# Editing an antibody Fv against a DUF3052 family protein

This site on a DUF3052 family protein from Actinomycetes poses a mixed chemical problem. A strand presents backbone groups and hydrophobic side chains, while the adjacent helix intersperses alanines and glycines with charged residues. A binder has to cover the nonpolar surface without leaving polar groups buried and unpaired.

Target sequence: MVAFHREYARLAGEAAGLVEDLADHAALWIAWPRRAAGHVSDITENGLREVFLPLGVVDVKVAALGEDWSGLKFVRRKENRTENRKENRTENQKEKRRS

Starting Fv: VH: EVQLVESGGGLVQPGGSLRLSCAASGFTVENHLMNWVRQAPGKGLEWVGEISAPFPPSTTHYAESVKGRFTISRDDSKNSLYLQMNSLKTEDTAVYYCARIHGIFVMSSGGNYGMDPWGQGTTVTVSS VL: DIVMTQTPLSLSVTPGQPASISCKSSQSLEDFPGFSSLNWVLQKPGQSPQRLIYEASNRDSGVPDRFSGSGSGTDFTLKISRVEAEDVGVYYCMQTLSPLTFGQGTKLEIK

Predicted complex (target, then binder):
């Protein structure tokens, strides 16, 4: 899944929906205008982390997506996958305390 | 299956108030940008307003024709969207739709986010 | 607000013939080079609106390939290569770049 946008506020307002639609093992790329190509945007790497990390995903890669886009790749954390959400949280909390 | 169902329409006098409801199924309303759109009899579609997912807080925006009179809210426990309409005017007479309309381009979109569902509409008549 | 202007406002078409609808915006809908924040929406008689085309030229799932969208900047076109009876209804262009705005609608009828 690749979401393309140039305005931080609109992207922030739709981010939770993007994560909801993300399959448990799929990647979500957020693409924003690449400054090295001379484009202007209020979206930044750190701004994207502020929006997406609270939603239960983690960033794993930064890359240029062609000439015009910067990209940040997110994946869903294992404990937040739909199939194991309730059971996984309880077991992970117990295991973390033991280790 | 993604569905939106509006309710709460009816006949109301000018200056009155009405609250419309939109019940969603197949997706989480809280996670999406949601819109109200209306259609006056024999007229085209007119955007009324929107509410964003919380990136604390949620933001709302309204058409100038309704600003200060209409308020969009949601109840996450009921997976429902609301439109509170105050100080109603005859020009507010319309069918009111709730809709999930994306403002972001997504490639290889599937499932619920790749869709722009609309409800069936609920009719509001403002007449003396 | 971005004003969306559709032409024509009404079309009467013989089945199997082509149809073309123009949509012009008061300002560019290009939110990024090669991307246009324009959708085409169809409202069939007695039904709710449904999206046909997103980002000017991308057909939604289940939309027949006889529908095609084109254009960029301020000028956009929806074409139906061969009109069928099921295509009747009102077609709206809609922009998603700023607060949503719609064209006036184009009513398509069968002759």
């Amino acid at each position: 899944m690749v979401a393309f946008h140039r305005e931080y506020a609109r992207l922030a307002g739709e981010a939770a929906g993007l994560v909801e639609d993300l399959a448990d093992h799929a990647a979500l790329w957020i693409a924003w205008p690449r400054r090295a190509a001379g484009h202007v945007s209020d979206i930044t790497e750190n701004g994207l982390r502020e929006v997406f990390l609270p939603l239960g995903v983690v960033d794993v890669k930064v890359a240029a997506l062609g000439e015009d886009w910067s990209g940040l790749k997110f994946v869903r954390r294992k404990e937040n996958r739909t199939e194991n959400r309730k059971e996984n949280r309880t077991e992970n909390q117990k295991e973390k305390r033991r280790s | 299956e993604v569905q939106l169902v509006e309710s709460g329409g009816g006949l109301v006098q000018p200056g009155g108030s009405l609250r419309l409801s939109c019940a969603a199924s197949g997706f989480t309303v809280e996670n999406h940008l949601m819109n109200w759109v209306r259609q006056a009899p024999g007229k085209g579609l007119e955007w009324v307003g929107e509410i964003s997912a919380p990136f604390p807080p949620s933001t709302t925006h309204y058409a100038e024709s309704v600003k200060g009179r209409f308020t969009i809210s949601r109840d996450d426990s009921k997976n429902s969207l609301y439109l509170q309409m105050n100080s109603l005017k005859t020009e507010d007479t319309a069918v009111y739709y709730c809709a999930r309309i994306h403002g972001i381009f997504v490639m290889s979109s599937g499932g619920n986010y790749g869709m722009d569902p609309w409800g069936q509409g609920t009719t509001v008549t403002v007449s003396s | 607000d971005i004003v969306m202007t559709q032409t024509p406002l009404s079309l009467s078409v013989t089945p199997g013939q082509p149809a073309s609808i123009s949509c012009k915006s008061s300002q560019s809908l290009e939110d990024f080079p090669g991307f246009s924040s324009l959708n085409w929406v169809l409202q069939k008689p007695g039904q709710s609106p449904q999206r046909l085309i997103y980002e000017a030229s991308n057909r939604d799932s289940g939309v027949p390939d006889r529908f095609s969208g084109s254009g960029s900047g301020t000028d956009f076109t929806l074409k139906i290569s061969r009109v069928e009876a099921e295509d009747v209804g009102v077609y709206y262009c809609m922009q998603t770049l700023s607060p949503l705005t719609f064209g006036q609608g184009t009513k398509l009828e069968i002759k």

All structures and binding outcomes here are computed, and none has been measured. Binder residues carry the prefix H: or L: for the heavy or light chain, target residues carry none, and numbering is sequential along each chain. Each variant is built on, and compared with, the best design so far, called the template.

## 1. H:L33E/H:N112R

For H:L33E/H:N112R against the template, the predicted binding advantage goes to the template. There, H:Leu33 in CDR-H1 rests against Arg10 and Glu14, and H:Asn112 in CDR-H3 has a backbone hydrogen bond with Asp21. The variant cannot be placed reliably, so its contacts are unknown. Repulsion between H:Glu33 and Glu14 is plausible, but either edit could be responsible.

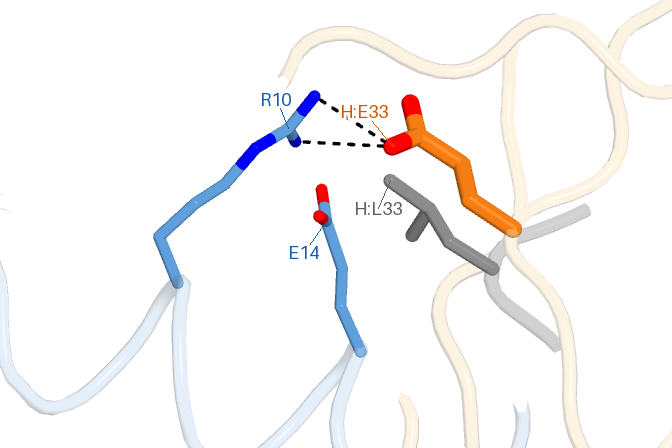
H:L33E beside Arg10 and Glu14, with the old side chain in gray, the new one in orange and target residues in blue. Only one of the repeated predictions is pictured each time, with dashes for its possible hydrogen bonds; a bond that most other predictions lack is treated as absent in the text.

## 2. H:I104D

Following H:I104D, the binder is predicted to bind less tightly. H:Ile104 in CDR-H3 lies against His5, Leu11 and Glu14, and no dependable arrangement emerges with aspartate. The edit probably replaces nonpolar packing with a charge that is costly to bury beside a glutamate.

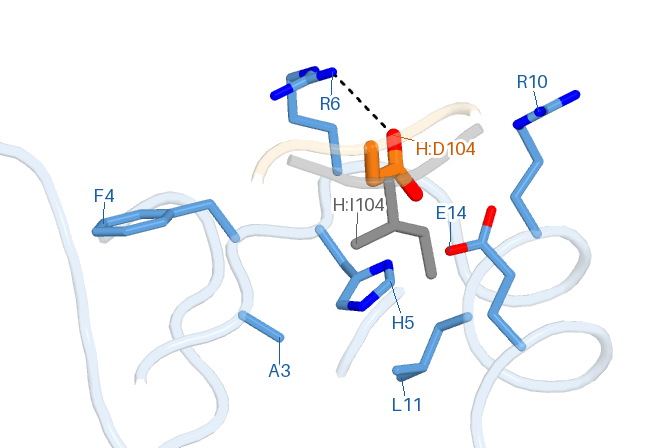
H:I104D among target residues including His5, Leu11 and Glu14.

## 3. H:F105P/H:N112Q/L:D31S

With H:F105P/H:N112Q/L:D31S, the modelled association seems to deteriorate. In the template, H:Phe105 meets Phe4 through both packing and a hydrogen bond between backbones, while H:Asn112 and L:Asp31 have backbone hydrogen bonds with Asp21 and Arg6, respectively. The variant's geometry is uncertain. Proline lacks an amide hydrogen and could disrupt the strand pairing, although its effect is not isolated.

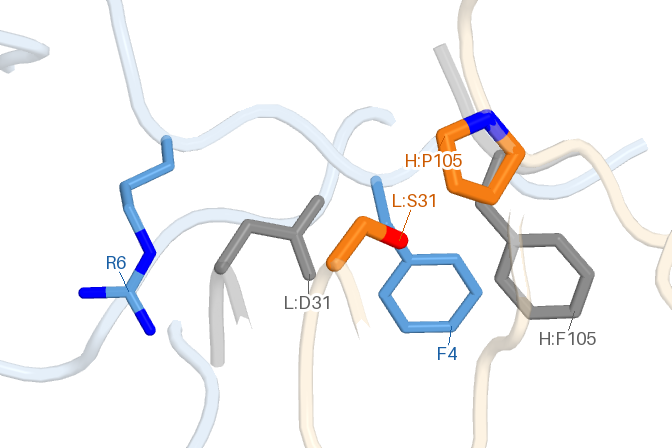
H:F105P and L:D31S with Phe4 and Arg6.

## 4. H:F55Y/H:I104W/H:G110D

Set against H:F55Y/H:I104W/H:G110D, the template has the advantage in computed binding. H:Phe55 in CDR-H2 originally contacts Tyr8, Ala12, Glu50 and Val51, and H:Gly110 grazes Asp21. Tryptophan may be too large for the space H:Ile104 occupies, but with combined edits and no trustworthy complex, the cause stays open.

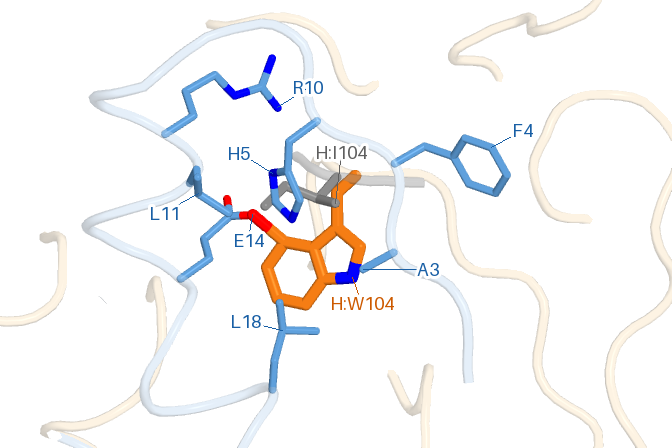
H:I104W near His5, Leu11, Glu14 and Leu18.

## 5. H:H102R

Following H:H102R, the binder is expected to bind about as tightly as the template, which is retained. H:His102 in CDR-H3 only brushes Glu14, whereas arginine forms a salt bridge with Asp21, and H:Asn31 gains a hydrogen bond to Glu20. However, H:Tyr113 loses its contact with Gly17 and its hydrogen bonds with Glu14 and Asp21. These losses may cancel the gains.

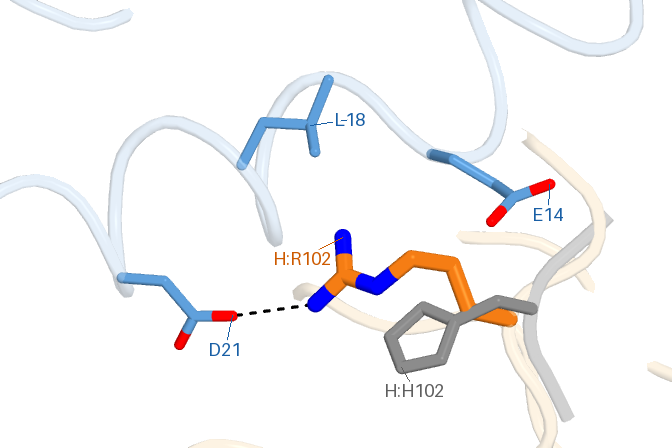
H:H102R with Glu14, Leu18 and Asp21.

## 6. H:N31E/H:G103L

With H:N31E/H:G103L, the predicted association appears to weaken. In the template, H:Asn31 touches Ala16 and bonds to the backbone of Gly17, and H:Gly103 makes a backbone hydrogen bond to Glu14. The variant has no well-defined binding mode. Glutamate may be repelled by nearby Glu20, or leucine may crowd the helix.

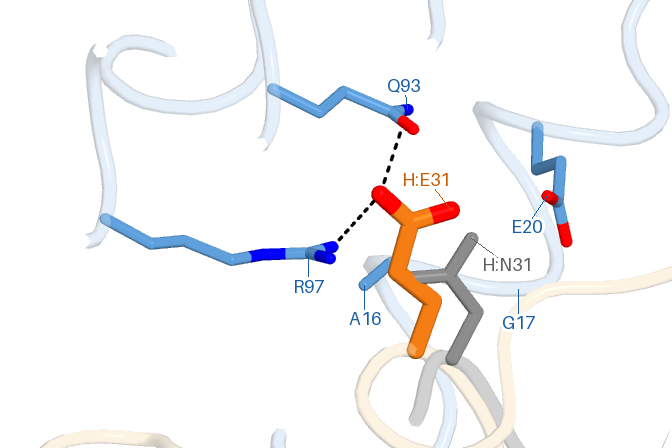
H:N31E near Ala16, Gly17 and Glu20.

## 7. H:E50W/L:D31Q/L:F32Y

H:E50W/L:D31Q/L:F32Y against the template is roughly a tie in predicted binding, and the edits are dropped. H:Trp50 exchanges a marginal contact with Arg10 for one with Ala9. In CDR-L1, L:Gln31 touches and hydrogen-bonds to His5 in place of the backbone bond with Arg6, while L:Tyr32 keeps Asp68 and Trp69 but releases Pro33 and His39. Elsewhere, H:Asn31 gains a bond to Glu20 as H:Thr28 loses one. The contacts seem redistributed without net benefit.

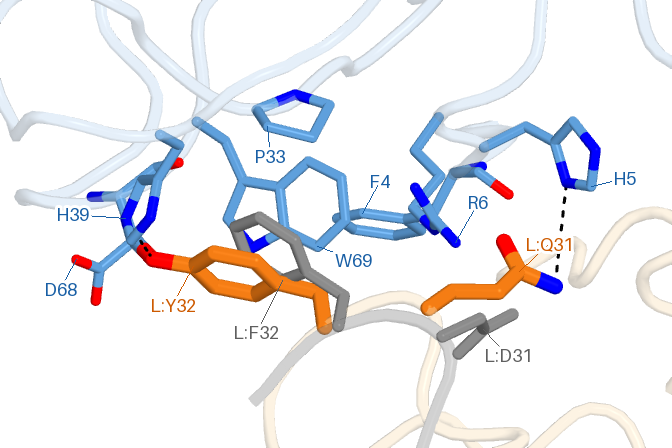
L:F32Y and L:D31Q with His5, Arg6, Pro33, His39, Asp68 and Trp69.

## 8. H:H32M/L:D31Y

Following H:H32M/L:D31Y, predicted binding is about as tight as before, and the template stands. H:Met32 lies against Gly17 and Glu20 but lacks the histidine's hydrogen bond to Glu20, which now bonds to H:Asn31. L:Tyr31 preserves the backbone bond with Arg6, so that bond does not appear to require aspartate. H:Tyr113 loses the same contacts as in variant 5.

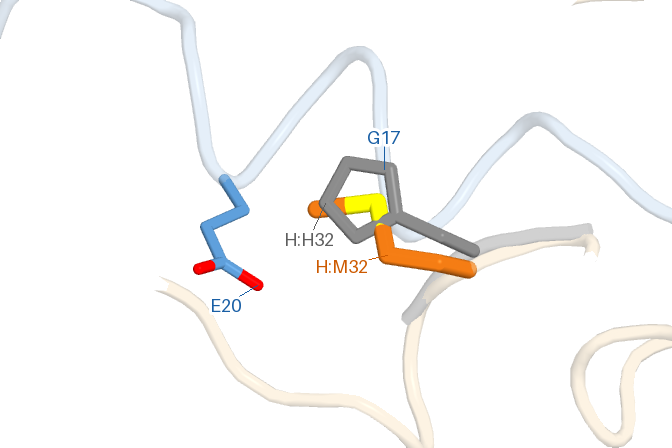
H:H32M with Gly17 and Glu20.

## 9. H:H32Y/H:G103S

With H:H32Y/H:G103S, the modelled association seems to improve, and this variant becomes the template. H:Tyr32 gives up the histidine's bond to Glu20 but extends across Gly17, Glu20 and Asp21, hydrogen-bonding to the last. H:Asn31 gains a bond to Glu20. H:Ser103 retains the backbone bond to Glu14 and adds one from its side chain. Both edits offer a hydroxyl donor to a helix carboxylate, and either or both may supply the benefit.

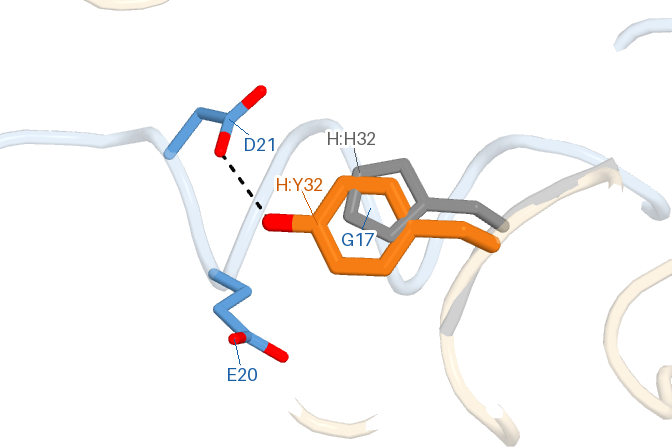
H:H32Y with Gly17, Glu20 and Asp21.

## 10. L:F32L

L:F32L against the new template is a computed tie in binding, so phenylalanine stays. In this template L:Phe32 rests only on Trp69, whereas leucine also meets Phe4, His5, Arg6 and Pro33. H:Asn112 gains a backbone bond with Asp21 as well. The added contacts do not explain the unchanged outcome, but the position appears to accept either hydrophobic side chain.

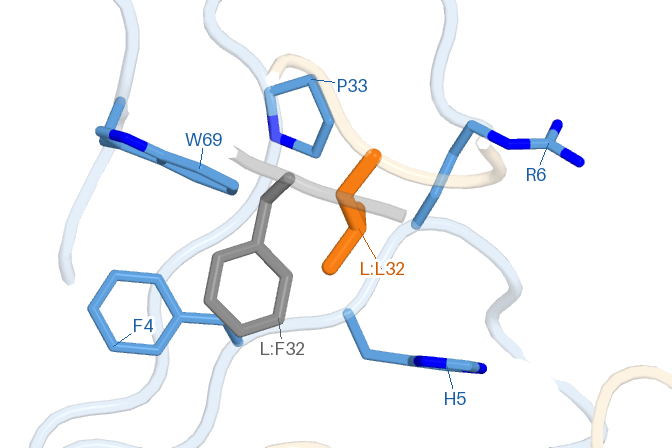
L:F32L with Phe4, His5, Arg6, Pro33 and Trp69.

## 11. H:I104D

Following H:I104D on this template, the binder is predicted to bind far less tightly. Isoleucine fits against His5, Arg10, Leu11 and Glu14. Aspartate hydrogen-bonds to His5, but loses Arg10 and Leu11 and brings its negative charge close to Glu14. H:Ser52 also leaves Gly13. Repulsion and lost nonpolar packing probably outweigh the new hydrogen bonds, including one from H:Ser103 to Arg10.

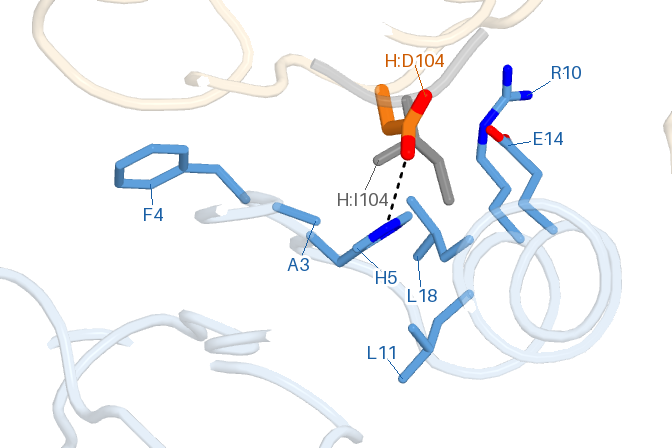
H:I104D with His5, Arg10, Leu11 and Glu14.

## 12. H:F55G/H:N112H

With H:F55G/H:N112H, the computed association seems to deteriorate. H:Phe55 covers Ala12 and Gly13 in the template, and H:Asn112 now only skims Asp21. Neither replacement keeps a consistent contact. Glycine uncovers a nonpolar patch and may loosen CDR-H2, though H:N112H could also contribute.

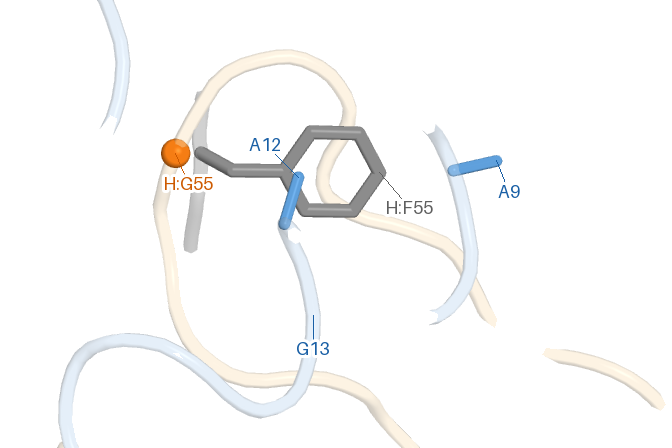
H:F55G with Ala9, Ala12 and Gly13.

## 13. H:H102R

For H:H102R against the current template, the predicted binding advantage goes to the variant, and the edit is carried forward. Arginine again replaces a glancing contact with Glu14 by a salt bridge to Asp21. Unlike in variant 5, nothing is lost elsewhere. The value of this charge pair thus appears to depend on its surroundings, which now include H:Tyr32 and H:Ser103.

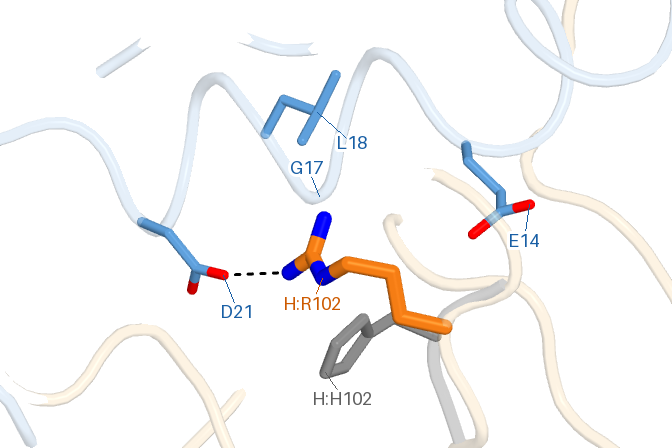
H:H102R with Glu14, Gly17, Leu18 and Asp21.

## 14. H:F55L/H:I104D

Following H:F55L/H:I104D, the binder is expected to bind much less tightly. H:Leu55 keeps the phenylalanine's contact with Ala12, while H:Asp104 again gives up Arg10 and Leu11 and sits near the like charge of Glu14. The salt bridge from H:Glu50 to Arg10 disappears, as does the packing of H:Leu33 against Glu14 and H:Ser52 against Gly13. Given variant 11, aspartate is the likely main cause.

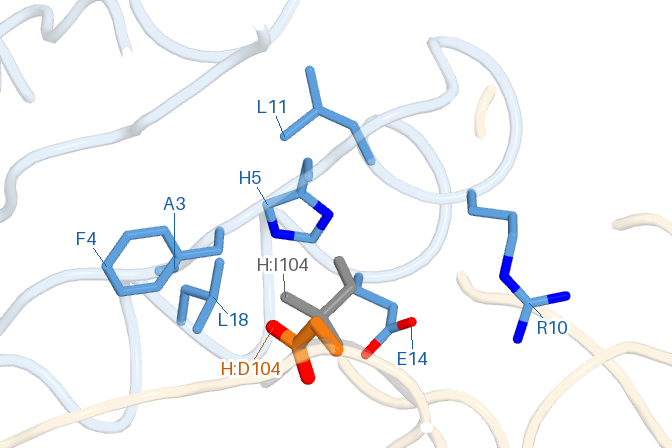
H:I104D with neighbours including Arg10, Leu11 and Glu14.

## 15. H:S52H/L:F35Y

With H:S52H/L:F35Y, the modelled association appears to weaken. H:His52 keeps the serine's contact with Gly13 and reaches Arg10, which H:Ile104 no longer touches. L:Tyr35 loses the phenylalanine's packing against Phe4 and Trp69, and L:Phe32 leaves His39. The hydroxyl may suit this aromatic patch poorly, or histidine may disturb Arg10; the two effects cannot be separated.

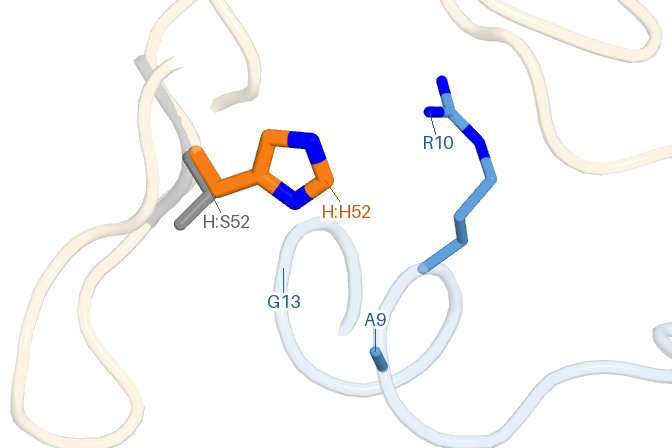
H:S52H with Ala9, Arg10 and Gly13.

## 16. H:F55L/H:I104D/L:P99Y

Set against H:F55L/H:I104D/L:P99Y, the template has a large advantage in predicted binding. H:Leu55 still meets Ala12, and neither L:Pro99 nor L:Tyr99 in CDR-L3 engages the target consistently. L:Asp31 loses its backbone bond with Arg6. H:Asp104 once more abandons Leu11 and places its charge beside Glu14, which probably dominates the result.

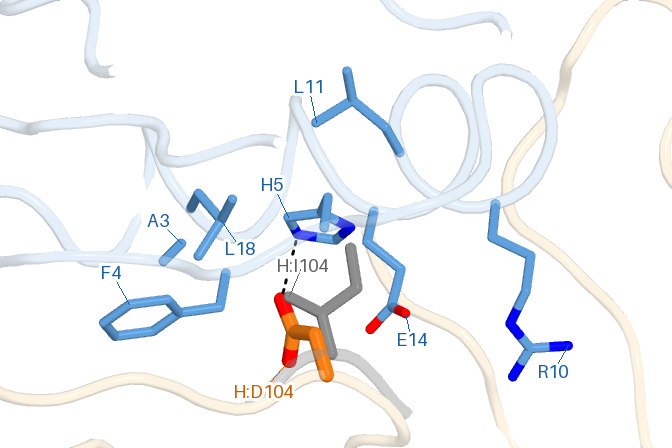
H:I104D amid Phe4, His5, Leu11 and Glu14.

## 17. H:F55L/L:D31F/L:P99Y

Following H:F55L/L:D31F/L:P99Y, the binder is predicted to bind more tightly, and all three edits are kept. L:Phe31 surrenders the aspartate's salt bridge and packing with Arg6, but retains the backbone bond and gains contact with Phe4. H:Leu55 stays on Ala12, and L:Tyr99 just reaches Arg10. That arginine gains a hydrogen bond with H:Ser103 and loses contact with H:Ile104. Added aromatic packing around Phe4 is a plausible source of the gain, but no variant isolates it.

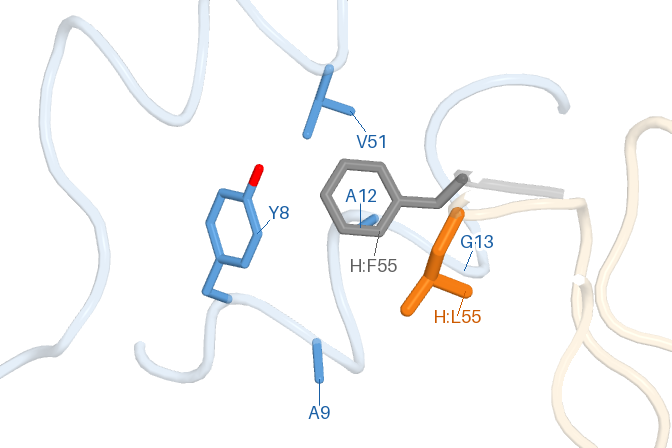
H:F55L with Tyr8, Ala9, Ala12, Gly13 and Val51.

## The resulting design

Variant 17 is the best design overall, with predicted binding far better than that of the starting Fv. It carries H:H32Y/H:F55L/H:H102R/H:G103S/L:D31F/L:P99Y.

Final Fv: VH: EVQLVESGGGLVQPGGSLRLSCAASGFTVENYLMNWVRQAPGKGLEWVGEISAPLPPSTTHYAESVKGRFTISRDDSKNSLYLQMNSLKTEDTAVYYCARIRSIFVMSSGGNYGMDPWGQGTTVTVSS VL: DIVMTQTPLSLSVTPGQPASISCKSSQSLEFFPGFSSLNWVLQKPGQSPQRLIYEASNRDSGVPDRFSGSGSGTDFTLKISRVEAEDVGVYYCMQTLSYLTFGQGTKLEIK

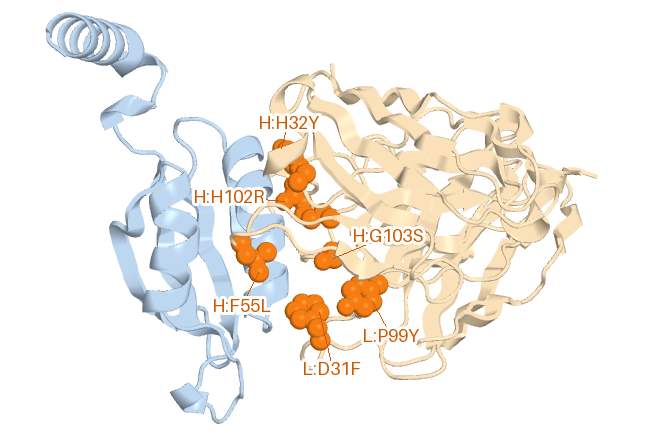
The final complex, with the target in pale blue, the binder in pale orange and side chains that differ from the start as orange spheres.

## What this target wants from a binder

Along the helix, the predictions favor hydrogen-bond donors and positive charge facing the acids: H:Ser103 at Glu14, H:Asn31 at Glu20, and H:Tyr32 and H:Arg102 at Asp21. The arginine's benefit appears only with the tyrosine and serine in place.

Along the strand, they favor backbone pairing with hydrophobic cover. H:Phe105 and H:Met107 pair with Phe4 and Val2, and H:Val106 lies over Met1 and Ala3. L:Phe31, L:Phe32 and L:Phe35 gather around Phe4 and Trp69, with leucine tolerated in place of L:Phe32. Between strand and helix, H:Ile104 supplies an aliphatic contact with Leu11, while H:Leu55 covers Ala12.

The clearest thing to avoid is aspartate in place of H:Ile104, which weakens predicted binding in every variant that carries it. Evidence from combined edits argues more tentatively against other acids near Glu14 or Glu20, bulky replacements for H:Ser103 or H:Ile104, proline in the paired strand, and loss of the nonpolar contacts made by H:Leu55 and L:Phe35.